User: A tryptophan sits on a strand of the target, a DUF6966 domain-containing protein from Pseudomonadota, at the site facing an 84-residue helical minibinder.

Target: MGPKTAELIDVLEELAILLESDGDNHWSRWMRKAKTLLQASDYSGITYLRSAYGGMGSFNDLVLGQSSEGGVFFWKPGYKELNDRLDGLRNKAAQLGAQIQRSQAE

Starting binder: DEDELSEEEEEELARRLERLFQRIKDNPAALNVLAELFEDFGVDVSDVDFTNYDDVLKAFKRMSRKDQRKFIRYLEAFLRARRR

The predicted pose of the binder on its target:
């Protein structure tokens, strides 16, 4: 396992925990599946991860911290910081995934 | 560098704000979200007429460009979540 893959596994774990903390189980399961594949040295995990980043309504469009209780919308306290963390982790995962994919194509 | 790109980006952000405003201007619940977003970004809206886009734009321009980008992204996400 190369150092970029090991780093990506750590980033995916942090990303999954963040997503779960706001109740987004759909994208958390996606990240955990990609992580599990990479832990098993199955680099189809890179293709699977990267498929989250395309199209309308994709992972790239995700904003956390929204709440709608009883039909009343509000932003959860700390939502700006939550989304800053999401942005950082999401971007780092994308960068590492692209780098690993390029190194596999050589 | 940043100042030059700032003017072009600032105009683009203002156009996005106007399009979003047209979608929410007749919805009191959405206008409350808009007001709450301004307050969360540290903008005092006590003097803002939310039926008047020029007042809304002036309030928006009080924010840094970084905060303007986030504000627009969050308002767009709110509208996507409502689907109406």
């Amino acid at each position: 396992m190369g150092p970029k893959t090991a780093e990506l596994i750590d980033v995916l774990e942090e990303l999954a925990i963040l997503l779960e903390s706001d109740g987004d189980n759909h994208w958390s399961r996606w990240m955990r599946k990609a992580k599990t594949l990479l832990q098993a040295s199955d680099y189809s995990g890179i293709t699977y991860l990267r498929s989250a980043y395309g199209g309308m309504g994709s992972f790239n469009d995700l904003v956390l911290g929204q709440s709608s209780e009883g039909g009343v919308f509000f932003w959860k306290p700390g939502y700006k910081e939550l989304n800053d963390r999401l942005d950082g982790l999401r971007n780092k995962a994308a960068q590492l995934g692209a780098q690993i994919q390029r190194s596999q194509a050589e | 560098d940043e100042d030059e790109l700032s003017e072009e980006e600032e105009e683009e952000l203002a156009r996005r704000l106007e399009r979003l405003f047209q979608r929410i201007k007749d919805n009191p619940a959405a206008l409350n979200v808009l007001a709450e977003l301004f307050e969360d970004f540290g903008v005092d809206v006590s003097d803002v007429d939310f039926t008047n886009y020029d007042d809304v734009l002036k309030a928006f321009k009080r924010m840094s460009r970084k905060d303007q980008r986030k504000f627009i992204r969050y308002l767009e996400a709110f509208l996507r979540a409502r689907r109406r």

What do the comparisons rest on?

Reply: Structures and outcomes alike are computed, not measured. Each design makes swaps in the best binder so far, the incumbent.

User: Arg23, in the binder's first helix, has no steady target contact. Does p.Arg23Lys outperform the incumbent?

Reply: No, they are predicted to perform alike. Lysine keeps the charge and also stays off the target, though binder Phe41 loses contact with target Lys80. The starting design stays.

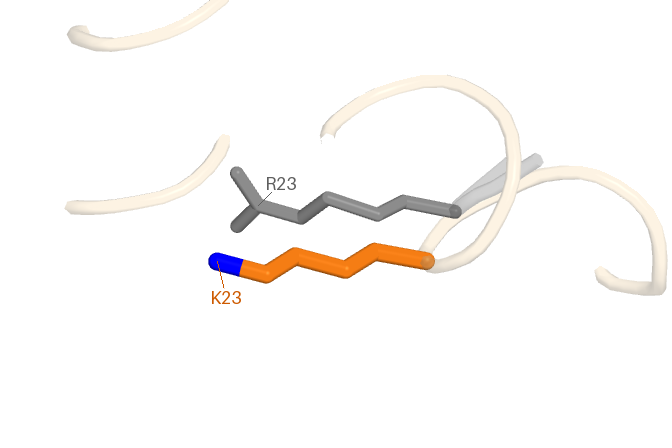
The p.Arg23Lys swap, with old side chains gray, new ones orange and target residues blue, though none is near enough to draw here. Each close-up shows one of several predicted models, with close polar atoms joined by dashes; the text follows the consensus of the predictions, so the two can differ.

User: Leu37, in binder helix 2, rests on target Trp75, and Phe78, in helix 4, on target Phe73. Is p.Leu37Gly/p.Phe78Asp a downgrade?

Reply: Yes, a predicted downgrade, with no reliable placement on the target. Glycine removes a hydrophobic side chain and aspartate puts charge beside an aromatic ring, so either could be responsible.

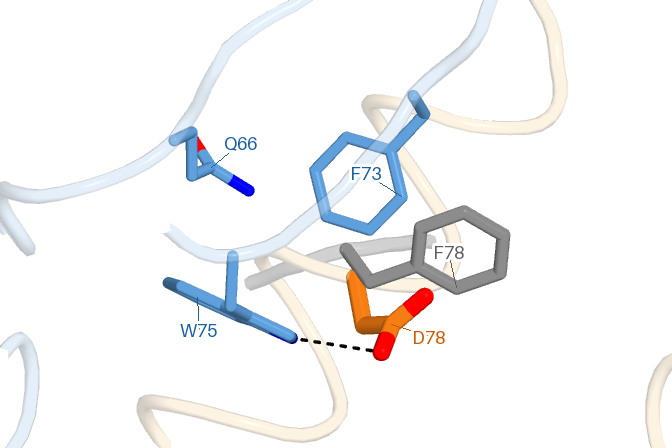
The p.Phe78Asp swap with target Gln66, Phe73 and Trp75.

User: In binder helix 4, Ala77 sits against target Val63 and Arg80 grazes target Asp61. Is binding better with p.Ala77Pro/p.Arg80Lys?

Reply: No, it is predicted worse, and the docking is uncertain. Proline tends to break helices, making it the likelier cause, but neither swap appears alone.

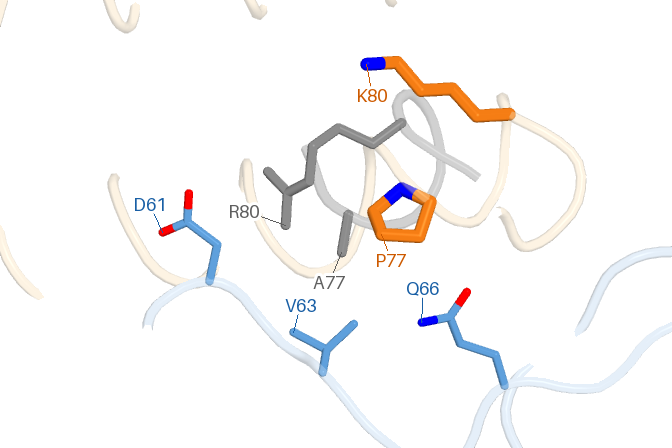
The p.Ala77Pro/p.Arg80Lys swaps with target Asp61, Val63 and Gln66.

User: Binder Val33 touches target Phe73, while binder Tyr74 nestles among target Val63, Trp75, Tyr79 and Asn83. Is p.Val33Met/p.Tyr74Asn predicted to be the better binder?

Reply: No, predicted worse, without a dependable pose. Small, polar asparagine probably fills that largely hydrophobic pocket poorly, though the longer methionine may contribute.

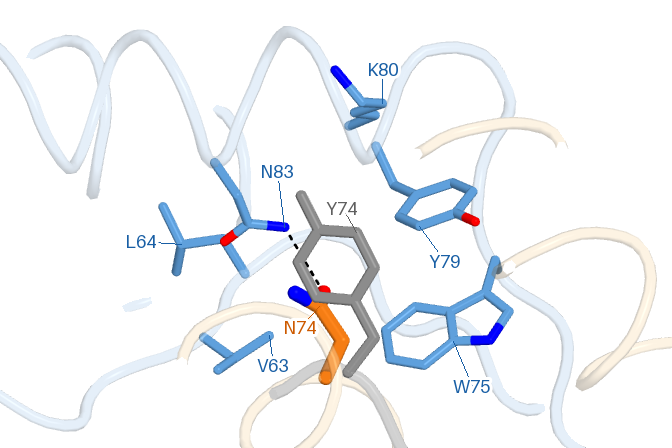
The p.Tyr74Asn swap with target Val63, Leu64, Trp75, Tyr79, Lys80 and Asn83.

User: Binder Leu37 and Phe78 meet target Trp75 and Phe73 respectively, and binder Lys66 has no steady partner. Is p.Leu37Met/p.Lys66Arg/p.Phe78Ala an upgrade?

Reply: Yes, a large predicted upgrade, and the new incumbent. Met37 keeps the tryptophan contact and Arg66 has no steady partner. Ala78 touches both target rings, and binder Ala81 now reaches target Phe73, although binder Asp40 loses a backbone hydrogen bond with target Lys80. Flexible methionine and small alanine may let the helices settle closer, but the credit cannot be divided.

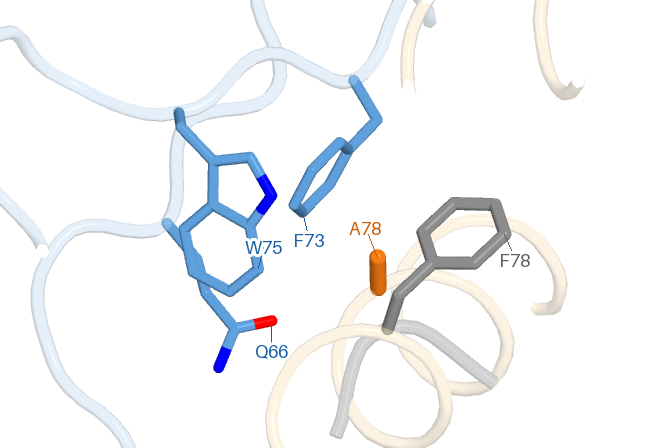
The p.Phe78Ala swap with target Gln66, Phe73 and Trp75.

User: Leu79, in binder helix 4, makes no lasting target contact. How does p.Leu79Val affect affinity?

Reply: Predicted affinity increases, so this becomes the incumbent. Valine stays off the target too, and the contacts do not explain the gain.

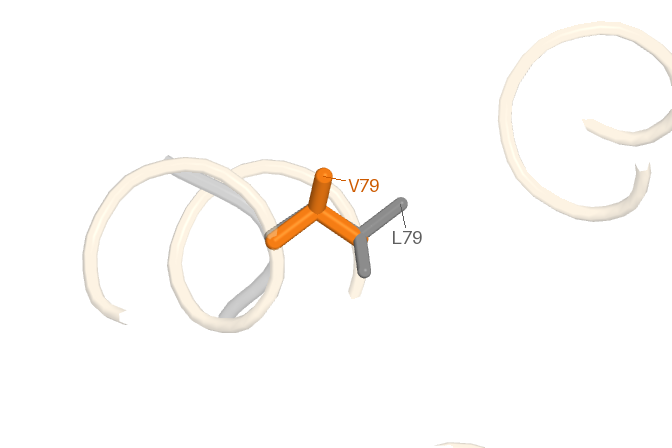
The p.Leu79Val swap, with no target residue close enough to draw.

User: Binder Met37 leans on target Trp75, and binder Asp40 lies against target Tyr79 and hydrogen-bonds to it. Does p.Met37Val/p.Asp40Met outperform the incumbent?

Reply: No, it is predicted to underperform badly, with no trustworthy pose. Valine may be too short to reach the tryptophan, and methionine is a poor substitute for aspartate as a hydrogen-bond acceptor.

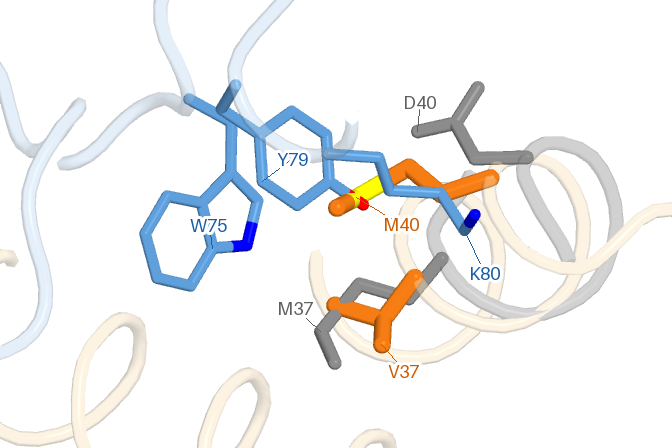
The p.Met37Val/p.Asp40Met swaps, laid onto the earlier design's pose, with target Trp75, Tyr79 and Lys80.

User: Binder Arg73 hydrogen-bonds to the backbone of target Asn60 and Leu62 and forms a salt bridge with target Asp87, near the like-charged target Arg90. Binder Arg82 brushes target Phe73, and binder Glu36 has no steady contact. Is p.Glu36Asn/p.Arg73Lys/p.Arg82Met a downgrade?

Reply: No, a predicted upgrade, and it takes over as incumbent. Lys73, still near target Arg90, keeps the Asn60 bond and lies against target Val63, but loses the Leu62 bond and the salt bridge. Met82 settles onto target Phe73, while Asn36 stays uninvolved. Added hydrophobic contact may outweigh the polar losses, though no swap is isolated.

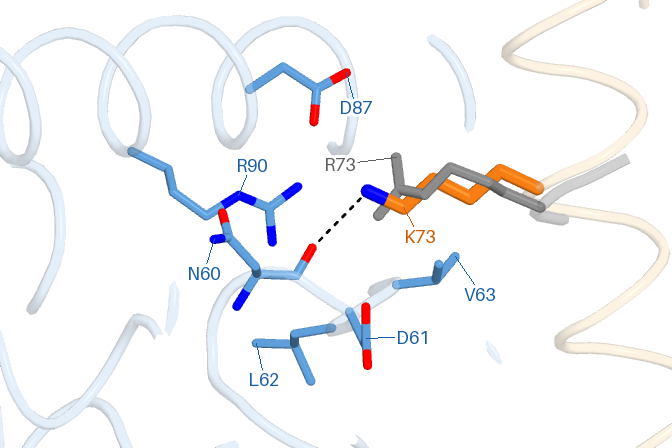
The p.Arg73Lys swap with target Asn60, Asp61, Leu62, Val63, Asp87 and Arg90.

User: Binder Phe41 lies along target Lys80, and binder Tyr74 occupies the pocket beside target Trp75. Is binding better with p.Phe41Asp/p.Tyr74Val?

Reply: No, it is predicted far worse, with no convincing placement. Two large rings go at once. Valine probably underfills the pocket, and aspartate offers the lysine's carbon chain little to rest against.

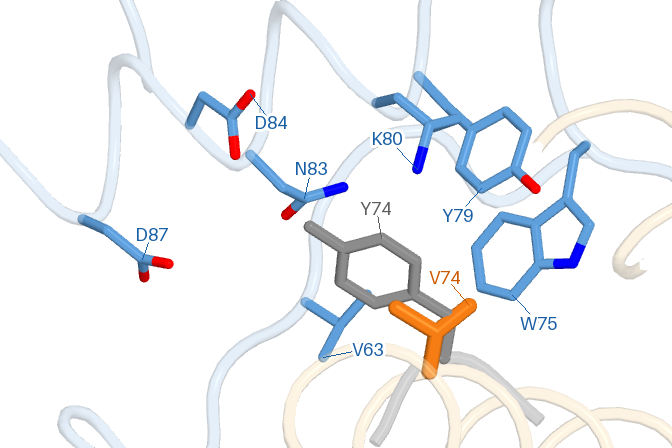
The p.Tyr74Val swap with target Val63, Trp75, Tyr79, Lys80, Asn83, Asp84 and Asp87.

User: Binder Lys70 forms a salt bridge with target Asp84, one helical turn from Tyr74 in the pocket. Is p.Lys70Ser/p.Tyr74Leu predicted to be the better binder?

Reply: Yes, predicted better, and now the incumbent. Ser70 only skims target Asp84, while Leu74 keeps all four of tyrosine's partners. Binder Asp67 gains a salt bridge with target Lys80, despite nearing the like-charged Asp84, and binder Ala77 gains a backbone hydrogen bond with target Gln66. Binder Asp40's intermittent backbone bond to target Lys80 drops out. The smaller pair may let helix 4 seat better.

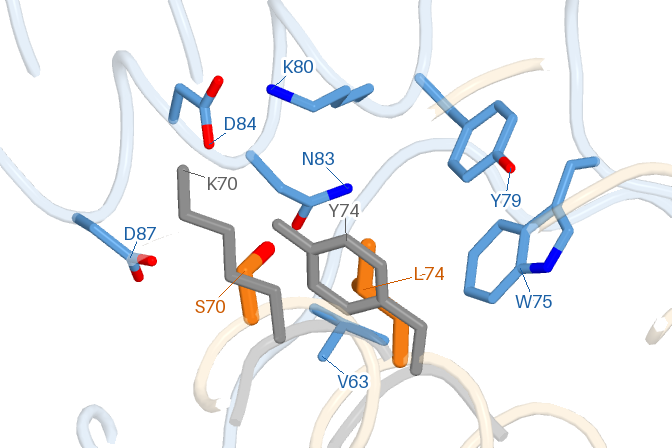
The p.Lys70Ser/p.Tyr74Leu swaps with target Val63, Trp75, Tyr79, Lys80, Asn83, Asp84 and Asp87.

User: Binder Leu74 holds the pocket and binder Met82 touches target Phe73. Is p.Leu74Tyr/p.Met82Ile an upgrade?

Reply: No, a predicted downgrade. Both positions keep their partners, but binder Asp67's salt bridge and Ala77's backbone bond disappear. The ring may shift the helix, though isoleucine could share the blame.

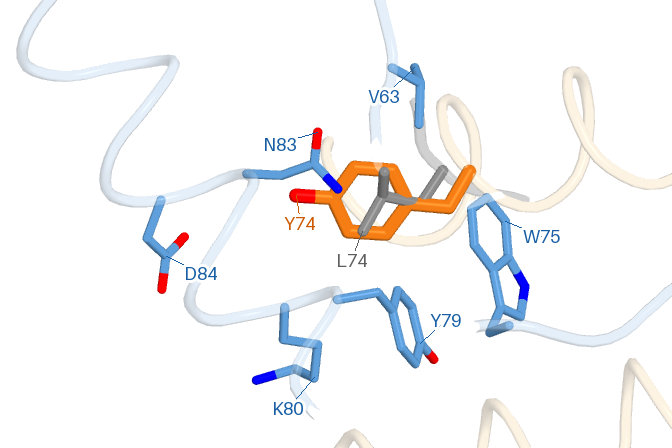
The p.Leu74Tyr swap with target Val63, Trp75, Tyr79, Lys80, Asn83 and Asp84.

User: Binder Arg23 is clear of the target, and binder Ser70 just grazes target Asp84. How does p.Arg23Lys/p.Ser70Lys affect affinity?

Reply: Predicted affinity decreases. Lys23 touches nothing on the target. Lys70 regains its salt bridge, but binder Asp67 loses its own with target Lys80. Since p.Arg23Lys alone is neutral in the starting design, Lys70 is the likelier cause, perhaps because the two bridges compete.

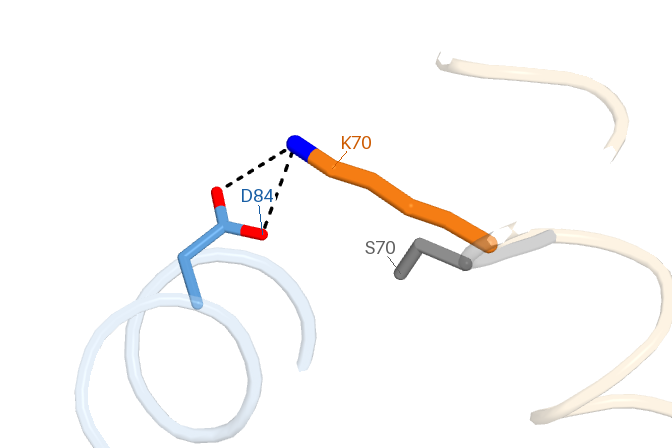
The p.Ser70Lys swap with target Asp84.

User: Binder Arg66 now brushes target Asp84, and binder Leu74 has its four pocket partners. Does p.Arg66Glu/p.Leu74Ile outperform the incumbent?

Reply: No, it is predicted to underperform. Glu66 has no steady contact, and Ile74 misses target Val63. Binder Lys73 loses a contact with target Asp61, and binder Ala77 its backbone bond. Branching beside the backbone may fit the pocket poorly, and target Asp84 may repel glutamate.

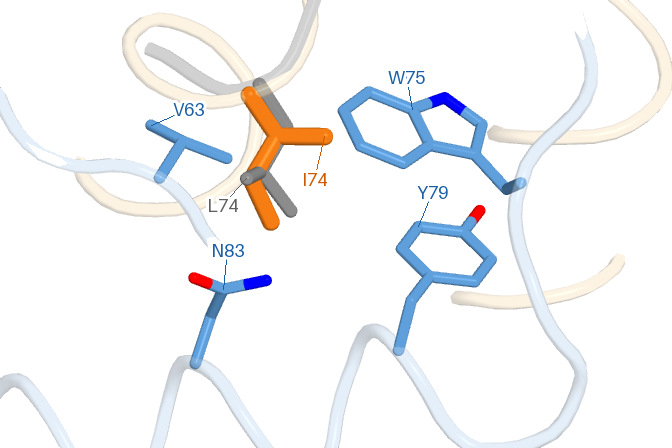
The p.Leu74Ile swap with target Val63, Trp75, Tyr79 and Asn83.

User: Binder Leu74 sits among target Val63, Trp75, Tyr79 and Asn83. Is p.Leu74Phe a downgrade?

Reply: Yes, a predicted downgrade. Phenylalanine keeps those contacts and adds target Lys80, with which binder Asp40 regains its backbone bond. However, binder Asp67 loses its salt bridge and Lys73 its bond to target Asn60. This lone swap suggests that a ring is bulkier than the pocket prefers.

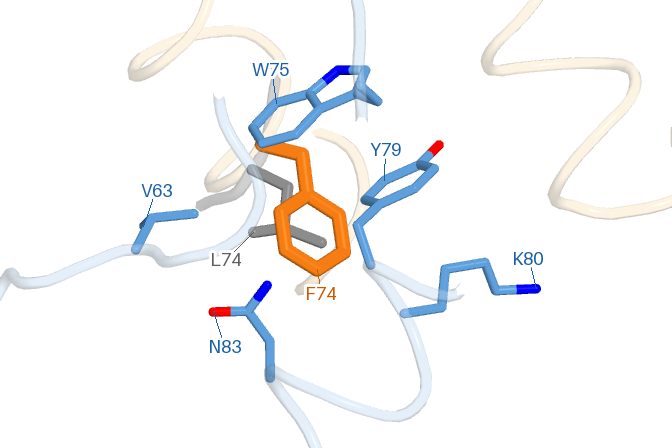
The p.Leu74Phe swap with target Val63, Trp75, Tyr79, Lys80 and Asn83.

User: Binder Arg66 makes only glancing contact with target Asp84. Is binding better with p.Arg66His?

Reply: No, it is predicted about the same, so the incumbent stays. Histidine hydrogen-bonds to that aspartate, but at the rim such a bond may merely replace one to water.

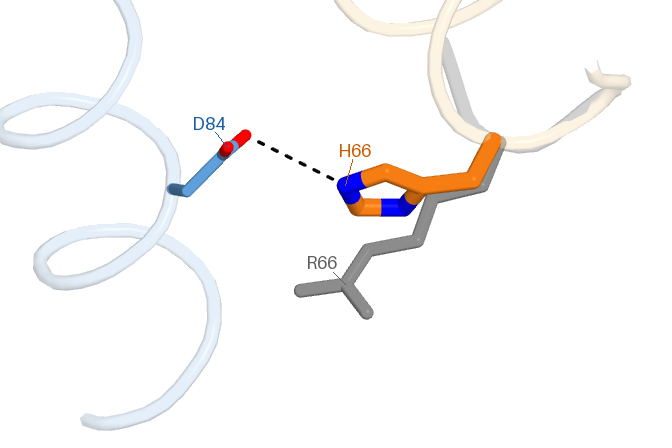
The p.Arg66His swap with target Asp84.

User: Binder Lys73 touches target Asn60, Asp61 and Val63, next to Leu74 in the pocket. Is p.Lys73Asn/p.Leu74Arg predicted to be the better binder?

Reply: No, predicted far worse. Asn73 scarcely reaches target Val63. Arg74 forms salt bridges with target Asp84 and Asp87 but abandons Val63 and Tyr79, and binder Asp67's bridge and Ala77's backbone bond vanish. The new charge pairs apparently cannot repay the lost packing.

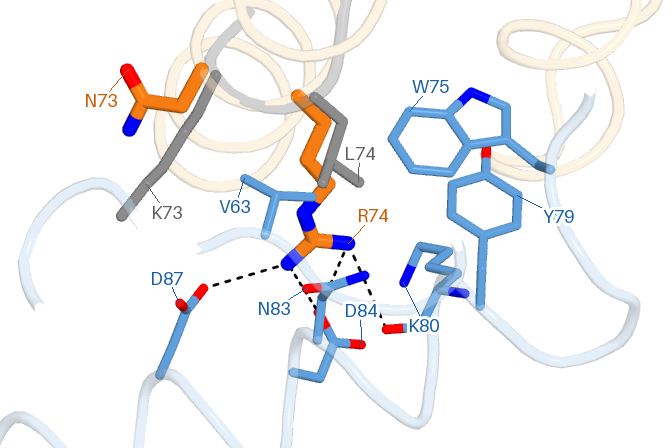
The p.Lys73Asn/p.Leu74Arg swaps with target Val63, Trp75, Tyr79, Lys80, Asn83, Asp84 and Asp87.

User: Which design is best overall?

Reply: It is the one carrying p.Glu36Asn/p.Leu37Met/p.Lys66Arg/p.Lys70Ser/p.Arg73Lys/p.Tyr74Leu/p.Phe78Ala/p.Leu79Val/p.Arg82Met, predicted to bind far better than the start, with a confidently modelled interface.

Final binder: DEDELSEEEEEELARRLERLFQRIKDNPAALNVLANMFEDFGVDVSDVDFTNYDDVLKAFKRMSRRDQRSFIKLLEAAVRAMRR

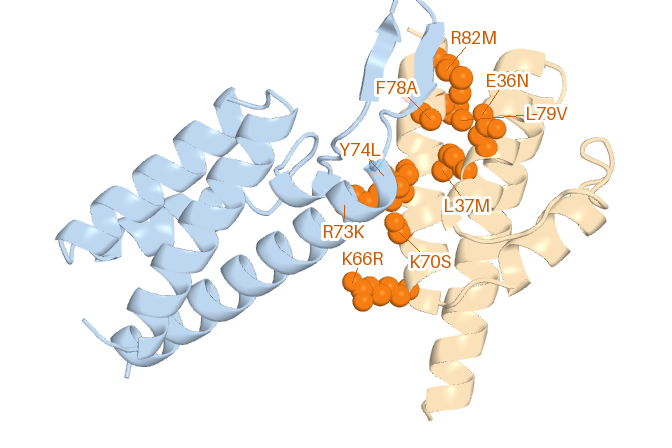
The whole final complex, with the target pale blue, the binder pale orange and side chains that differ from the start as orange spheres.

User: What does this target want from a binder?

Reply: The predictions favor a close hydrophobic fit. Binder position 74 does best with leucine in the pocket of target Val63, Trp75, Tyr79 and Asn83. Target Trp75 and Phe73 suit a nonpolar cover of binder Val33, Met37, Ala78, Ala81 and Met82, and small Ala77 lies against target Val63.

Around that core, the favored binder pairs Asp40 with target Tyr79, Phe41 and Asp67 with target Lys80, and Lys73 with the target's Asn60 backbone, keeping position 70 small. Many of these preferences come from combined swaps and remain tentative.

The predictions argue against rings, polar groups or branching beside the backbone at binder position 74, glycine or valine at 37, proline at 77 and an acid at 78. They also discourage adding salt bridges to target Asp84 or Asp87 at the expense of the core's fit.